User: What is the target, and where does the binder sit on it?

Advisor: It is a DUF5655 domain-containing protein from Spirochaetia, possibly a single domain of it. The modelled site spans several strands, neighbouring loops and a short helical stretch. Nothing here is measured in a lab: structures and outcomes alike are computed.

User: Here is the target: MDIQTFFASFPESYKIYLVVNEVIDALGPSVVQITTSQIRYTASHHFAYLWIPGRYQKGRVAPLVLSIPLPYVDATVEWKEVVEVSPKVFMHHKELWTSSDLDHRLVHILRSSYAQ

And the starting nanobody, with both chains numbered sequentially: QVQLQESGGGLVEAGGSLRLSCLGSGLISPNYTMGWFRQAPGKEREFVASIDSSGSNTNYADSVKGRFTISRDNAKNTVYLQMSSLKPEDTAVYYCAGFDFPIPIVWGQGTQVTVSS

Folding the sequences together gives this model.
């Protein structure tokens, strides 16, 4: 699946994605994989995920979610949810209602995941 | 569309056992990681257990290890949570979730589990 198909019905999500993708690209080399449900960024490990909650959920939901795996629970960002998805892998979900929600604290956490 | 339906909740004495079931319809059950989560009153929803599409790789929250077992029957599109040695702290609404890992694409409506002391 390509990026255009992934965002075809979600133009607001696409606008935010462009900003997030540029920030992720600036971290360093990564491989991008796209499925019907997610965009996955991989370097030394899978360090970031983007997905569209409106594809699966009814009502008023954020256009985009950035999900970041960490070996610990971060307390510096206000996460929508933090889920231990496997032993000592904590998936941190951040709603992105606009590109300004990708602030310096969130970018710092994203860099930390990239460096793991 | 994928749908999940939980069953098997109820009232049980401390030290007792329950088995929760999660019936999937659509494309979810054979191809996705499945998980159980729970939410007690006034608390955030927390992870309980997960199982991959093959049924071979399972994960558990520390609070339930050794007491709960997740399993799946892909022929029946059903995921199970066998709960043993139940404690009052296990009282919660239990939710089944389907993942294109690690993304939760579908949630069930929940089933109440109440453990009396």
């Amino acid at each position: 699946m390509d990026i255009q198909t992934f965002f075809a019905s979600f133009p607001e999500s696409y606008k935010i994605y462009l900003v997030v993708n540029e920030v992720i690209d600036a971290l360093g080399p990564s491989v991008v994989q796209i499925t019907t449900s997610q965009i996955r960024y991989t370097a030394s490990h899978h360090f970031a995920y983007l997905w569209i909650p409106g594809r699966y959920q009814k009502g008023r939901v954020a256009p985009l979610v950035l999900s970041i795996p960490l070996p610990y629970v971060d307390a510096t960002v206000e996460w929508k949810e933090v889920v231990e998805v496997s032993p000592k892998v904590f998936m941190h979900h951040k709603e992105l209602w606009t590109s300004s929600d990708l602030d310096h604290r969130l970018v710092h956490i994203l860099r930390s995941s990239y460096a793991q | 569309q994928v749908q999940l339906q939980e069953s098997g909740g109820g009232l049980v004495e401390a030290g007792g056992s329950l088995r929760l079931s999660c019936l999937g319809s659509g494309l979810i059950s054979p191809n996705y990681t499945m998980g159980w989560f729970r939410q007690a009153p006034g608390k955030e929803r927390e992870f309980v257990a997960s199982i991959d599409s093959s049924g071979s790789n399972t994960n558990y929250a520390d609070s339930v290890k050794g007491r709960f077992t997740i399993s799946r029957d892909n022929a029946k599109n059903t995921v199970y949570l066998q709960m043993s040695s139940l404690k009052p702290e296990d009282t919660a609404v239990y939710y089944c979730a389907g993942f294109d890992f690690p993304i939760p694409i579908v949630w069930g409506q929940g089933t109440q589990v109440t453990v009396s002391s």

Is D100L, in the binder's CDR3, tolerated without loss of affinity?

Advisor: No, predicted affinity is lost. Binder D100 hydrogen-bonds to target T35 and S37, and through its backbone to Q38. Leucine's side chain cannot make such bonds, which probably explains why the variant has no reliable placement. The starting design remains the reference, the best so far.

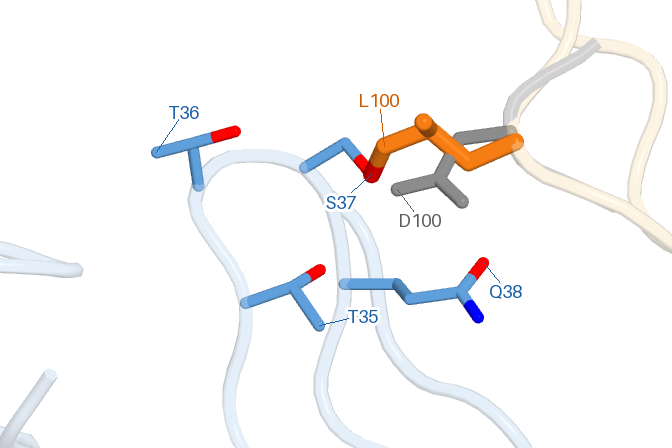
D100L beside target T35, T36, S37 and Q38, with the old side chain gray, the new one orange and the target's residues blue. Here and below, any dashes link polar atoms that lie close in one sampled model; the text follows the consensus of the predictions, so the two can differ.

User: Could I103W with I105A give the binder a tighter hold?

Advisor: No, the predicted hold is much looser. Binder I103 rests against target Q38, Y49 and W51, and I105 against Y56. Tryptophan may crowd the first spot while alanine underfills the second, but the variant's position is uncertain and the two effects cannot be separated.

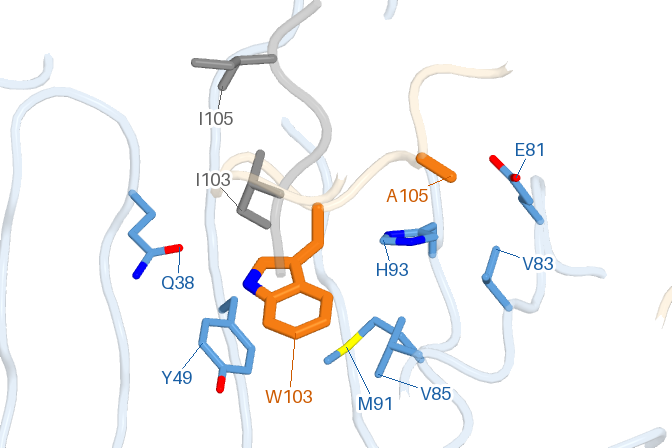
I103W and I105A with target Q38, Y49, V83 and M91.

User: Assess whether D100E, F101Y and P102D together damage binding.

Advisor: They do; predicted binding suffers badly, and no dependable arrangement emerges. In the reference, binder F101 touches target V85, and P102 lies against Y49 and M91. A charge on that largely hydrophobic surface could be costly, as could lengthening D100, but no single change can be blamed.

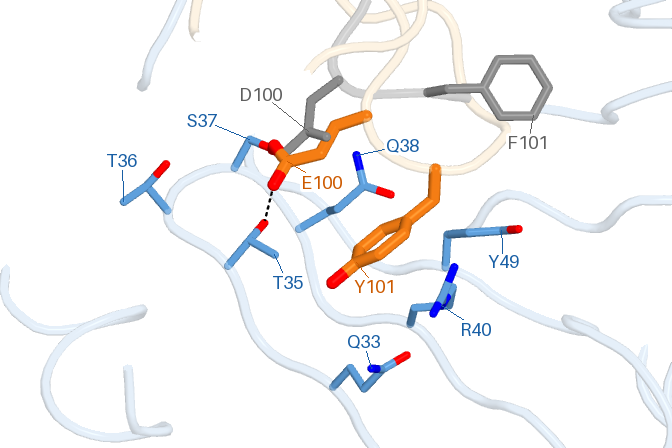
D100E and F101Y with target T35, S37, Q38 and Y49.

User: Does S50M with I103W bind better than the reference?

Advisor: No, computed binding declines sharply, leaving the docking unresolved. Binder S50, in CDR2, has no consistent target contact to lose. Both variants carrying I103W fare badly, hinting that the space by target Y49 and W51 suits isoleucine better, though the change never appears alone.

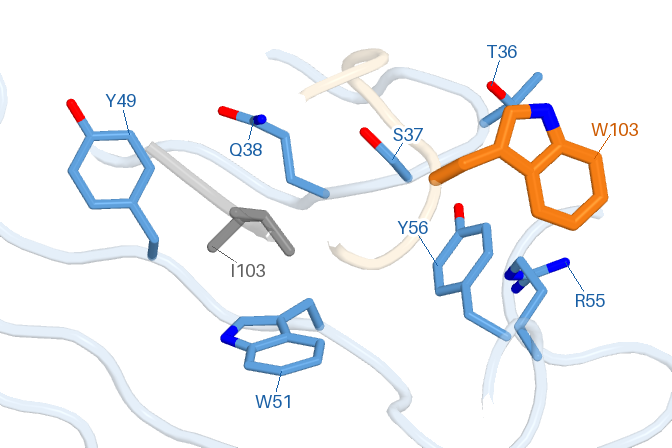
I103W laid onto the reference's pose, near target Q38, Y49 and W51.

User: Consider I105R. Does it raise, lower or preserve binding?

Advisor: It lowers predicted binding. Isoleucine offers target Y56 a hydrophobic surface, and the long, charged arginine is presumably a poorer partner here. Its own contacts cannot be read with confidence.

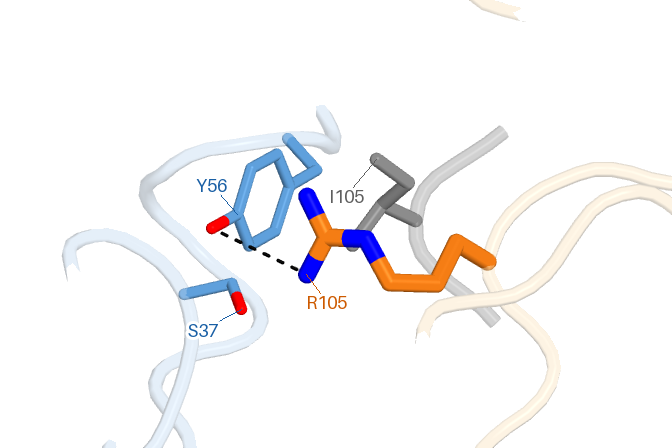
I105R with target S37 and Y56.

User: Say what I105Y does to the interaction.

Advisor: It greatly tightens the predicted interaction. Where isoleucine reaches only target Y56, tyrosine lies against S37, W51 and Y56, hydrogen-bonds to S37 and Q38, and makes a backbone hydrogen bond to Q57. It seems to fill an aromatic corner while satisfying the polar rim. This variant becomes the reference.

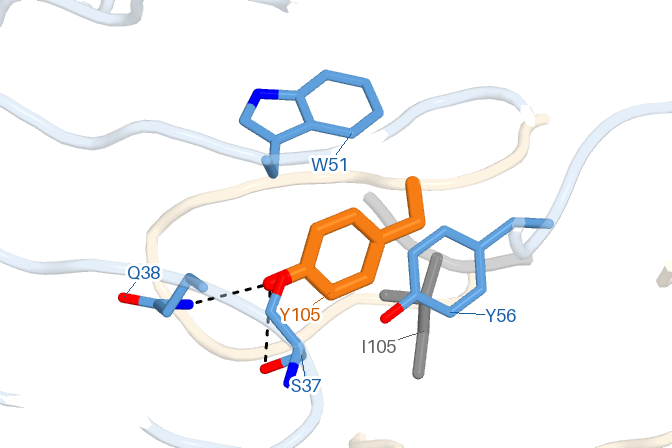
I105Y with target S37, Q38, W51 and Y56.

User: Are D100Y and P102G tolerated together?

Advisor: No, much of the predicted affinity is lost, along with any trustworthy placement. Binder D100 bonds to target S37 and Q38, while P102 covers Y49, V85 and M91. Tyrosine may be too bulky for the polar loop, and glycine gives up proline's contact surface and rigidity; either could be responsible.

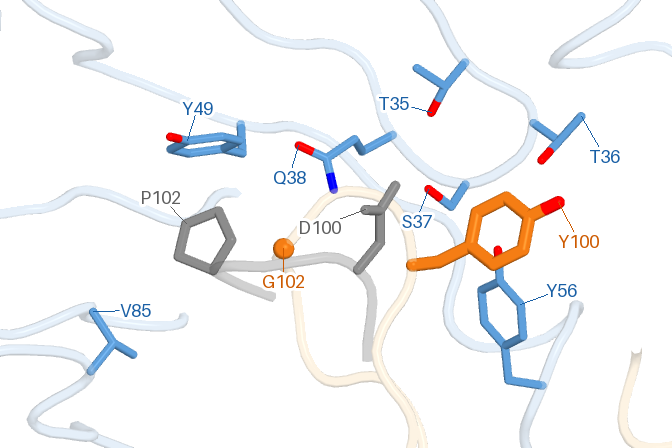
D100Y and P102G laid onto the reference's pose, near target S37, Q38, Y49 and V85.

User: Could P30S, F101Y and Y105L together tighten the hold?

Advisor: Yes, the modelled hold is tighter, and all three changes enter the reference. Binder Y101 keeps the contact with target V85 and adds a hydrogen bond to S86. L105 gives up tyrosine's side-chain hydrogen bonds but still meets S37, W51 and Y56 and keeps the backbone bond to Q57, so those side-chain bonds appear dispensable.

Binder position 30, in CDR1, has no lasting contact either way, while P102 loses target V85 and I103 loses M91. No one change can take the credit.

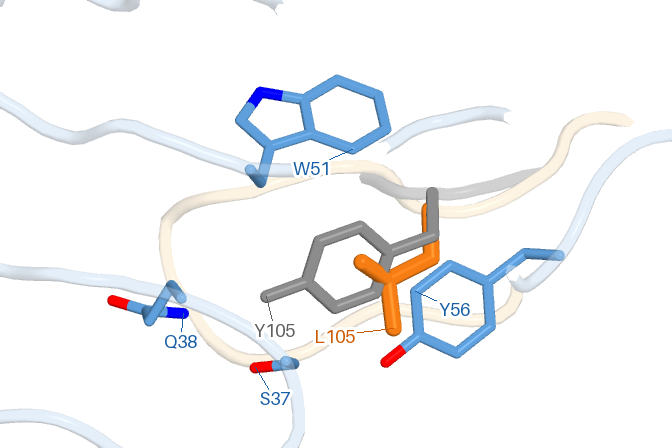
Y105L with target S37, Q38, W51 and Y56.

User: Assess whether P102D, P104A and L105W damage binding.

Advisor: They do; computed binding falls steeply, with no clear bound arrangement. Binder P102 sits against target Y49 and M91, P104 against H93, and L105 in the aromatic corner. Removing both prolines may slacken CDR3, and tryptophan may overfill the corner, but the causes are entangled.

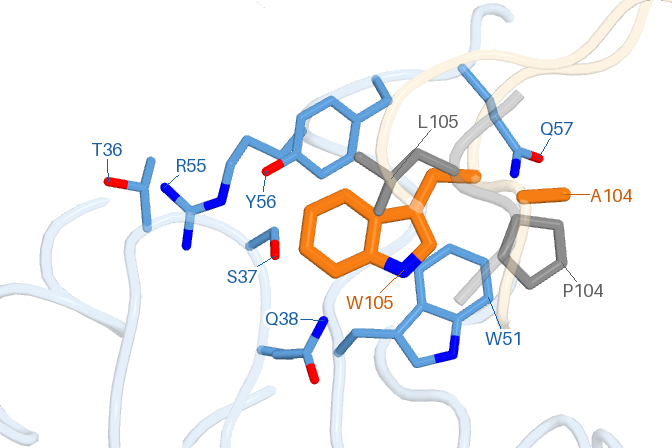
L105W and P104A laid onto the reference's pose, near target S37, W51, Y56 and Q57.

User: Compared with the reference, does L105H improve binding?

Advisor: No, predicted binding declines greatly. Yet histidine keeps leucine's contacts and adds a hydrogen bond to target Q38. Nearby, binder Y101 loses target V85 and S86 while gaining a backbone bond to Q38, and D100 trades a hydrogen bond to Q38 for one to T35. That rearrangement may matter, or histidine may be too polar for a corner that accepts leucine and tyrosine.

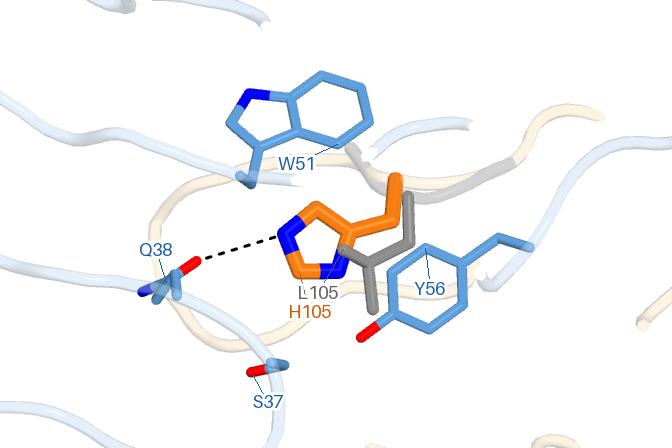
L105H with target S37, Q38, W51 and Y56.

User: Consider Y101D with P102D. Do they raise, lower or preserve binding?

Advisor: They lower predicted binding by a wide margin. Binder D101 leaves target V85 and S86 to form a salt bridge with R40 and a hydrogen bond with Y49. D102 touches V85 instead of Y49 and M91, and I103 picks up M91. The new polar bonds apparently cannot repay the loss of two rings from a hydrophobic surface.

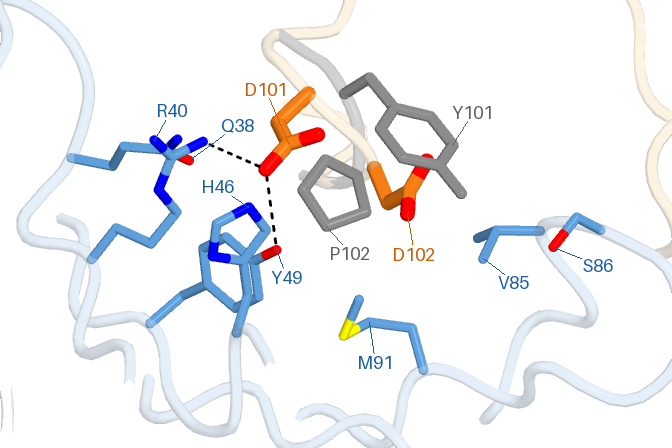
Y101D and P102D with target R40, Y49, V85, S86 and M91.

User: Say what D100R does to the interaction.

Advisor: It loosens the predicted interaction severely, and the binder has no convincing placement. Aspartate's short side chain accepts hydrogen bonds from target S37 and Q38. Arginine is much longer and a donor, so it probably cannot reproduce that fit.

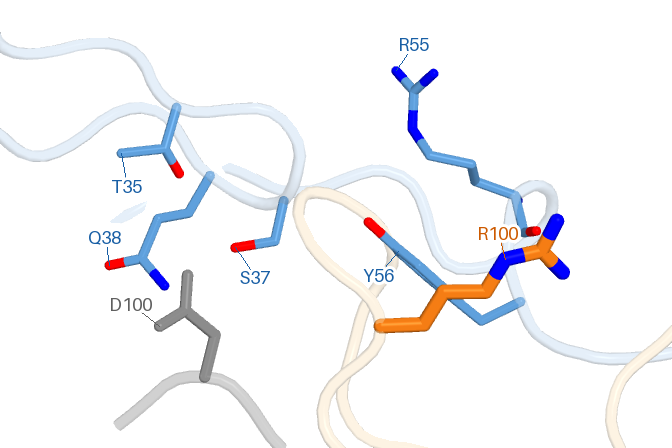
D100R laid onto the reference's pose, near target T35, S37 and Q38.

User: Is F99L with Y101W tolerated without loss of affinity?

Advisor: Yes, and predicted affinity even improves, making this variant the reference. Binder W101 stays on target V85 but drops the bond to S86. D100 gains a hydrogen bond to target T35 and closer contact with Q38, and P102 regains V85. Position 99 makes no persistent contact before or after. The loop may be better seated, though either change could be behind it.

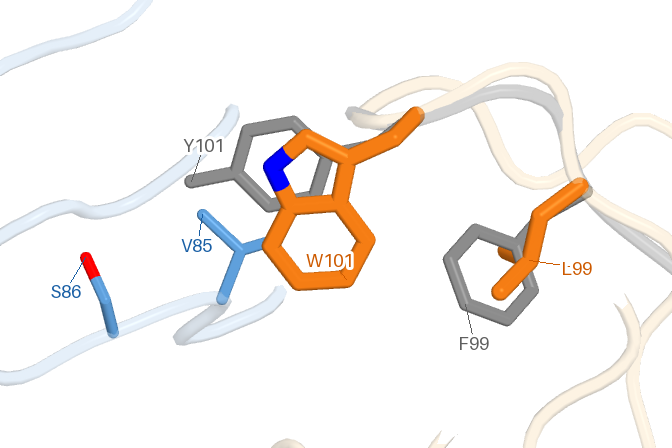
Y101W and F99L with target V85 and S86.

User: Could Y32E, D100T and P104H give a tighter hold?

Advisor: No, the computed hold is far looser. Binder T100 hydrogen-bonds to target S37 and Q38 but loses T35. H104 keeps H93 and adds a bond to E81, and W101 and I103 also gain contacts. However, E32 loses tyrosine's faint brush with target T36, S37 and Y56, and the binder's first three residues lose contacts with G54, Y56 and K58. The local gains may come at the expense of that edge of the interface.

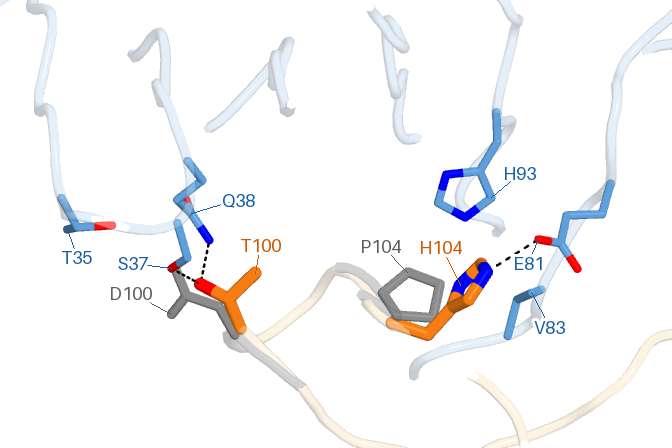
D100T and P104H with target T35, S37, Q38, E81 and H93.

User: Assess whether D100L, P102Y and P104V damage binding.

Advisor: They do; predicted binding suffers heavily, and the docking is uncertain. The variant removes aspartate's side-chain bonds to target T35 and Q38, and replaces the prolines facing Y49, V85, M91 and H93. D100L is unfavourable alone in the starting design, so it likely contributes.

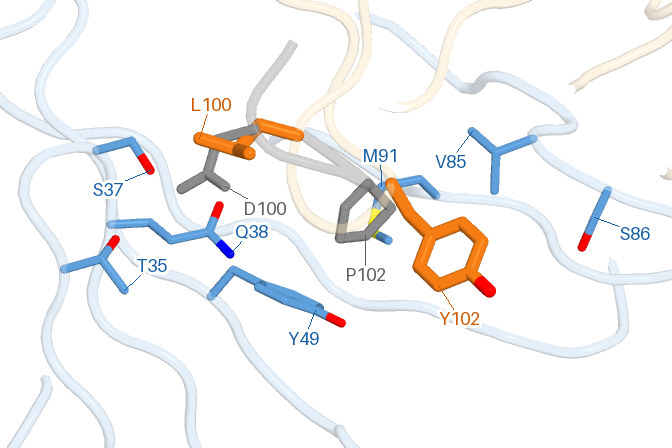
P102Y and D100L with target T35, S37, Q38, Y49, V85 and M91.

User: Does I28Y with W101I improve on the reference?

Advisor: No, modelled binding drops markedly, with no reliable fit. Binder I28, in CDR1, only grazes target Y56, while W101 rests on V85. Isoleucine may cover that valine less well than an aromatic ring does, but I28Y could also be at fault.

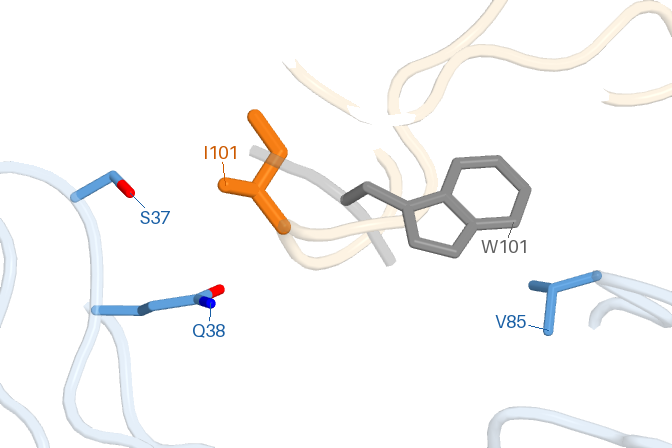
W101I with target S37, Q38 and V85.

User: Which design comes out best overall?

Advisor: The variant from F99L with Y101W, predicted to bind far better than the start and with a confidently modelled interface. Relative to the start, it carries P30S, F99L, F101W and I105L.

Its sequence is: QVQLQESGGGLVEAGGSLRLSCLGSGLISSNYTMGWFRQAPGKEREFVASIDSSGSNTNYADSVKGRFTISRDNAKNTVYLQMSSLKPEDTAVYYCAGLDWPIPLVWGQGTQVTVSS

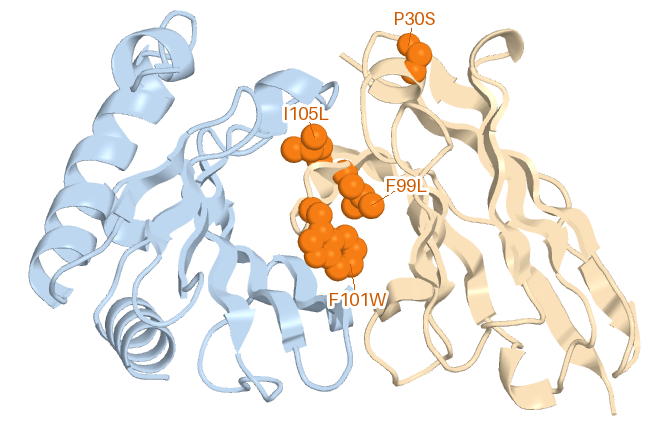
The whole final complex, with the target pale blue, the binder pale orange and the side chains that differ from the start as orange spheres.

User: What does this target want from a binder?

Advisor: The predictions favor a CDR3 with one polar anchor followed by a hydrophobic run. Binder position 100 suits aspartate, bonded to the target's T35 to Q38 loop. Position 105 suits leucine or tyrosine against target S37, W51 and Y56. On weaker evidence, from combined changes, they favor an aromatic ring at 101 over target V85, proline at 102 on Y49 and M91, isoleucine at 103 by Y49 and W51, and proline at 104 by H93.

The framework also contributes in the model, though no variant changes it: binder F37, R45, F47 and W107 meet the target's E81 to V85 strand, and the N-terminus meets G54 to K58.

The predictions argue against leucine or arginine at 100, arginine or histidine at 105, and probably acidic residues at 101 and 102. An added hydrogen bond or salt bridge appears to be worth little if the surrounding hydrophobic fit is lost.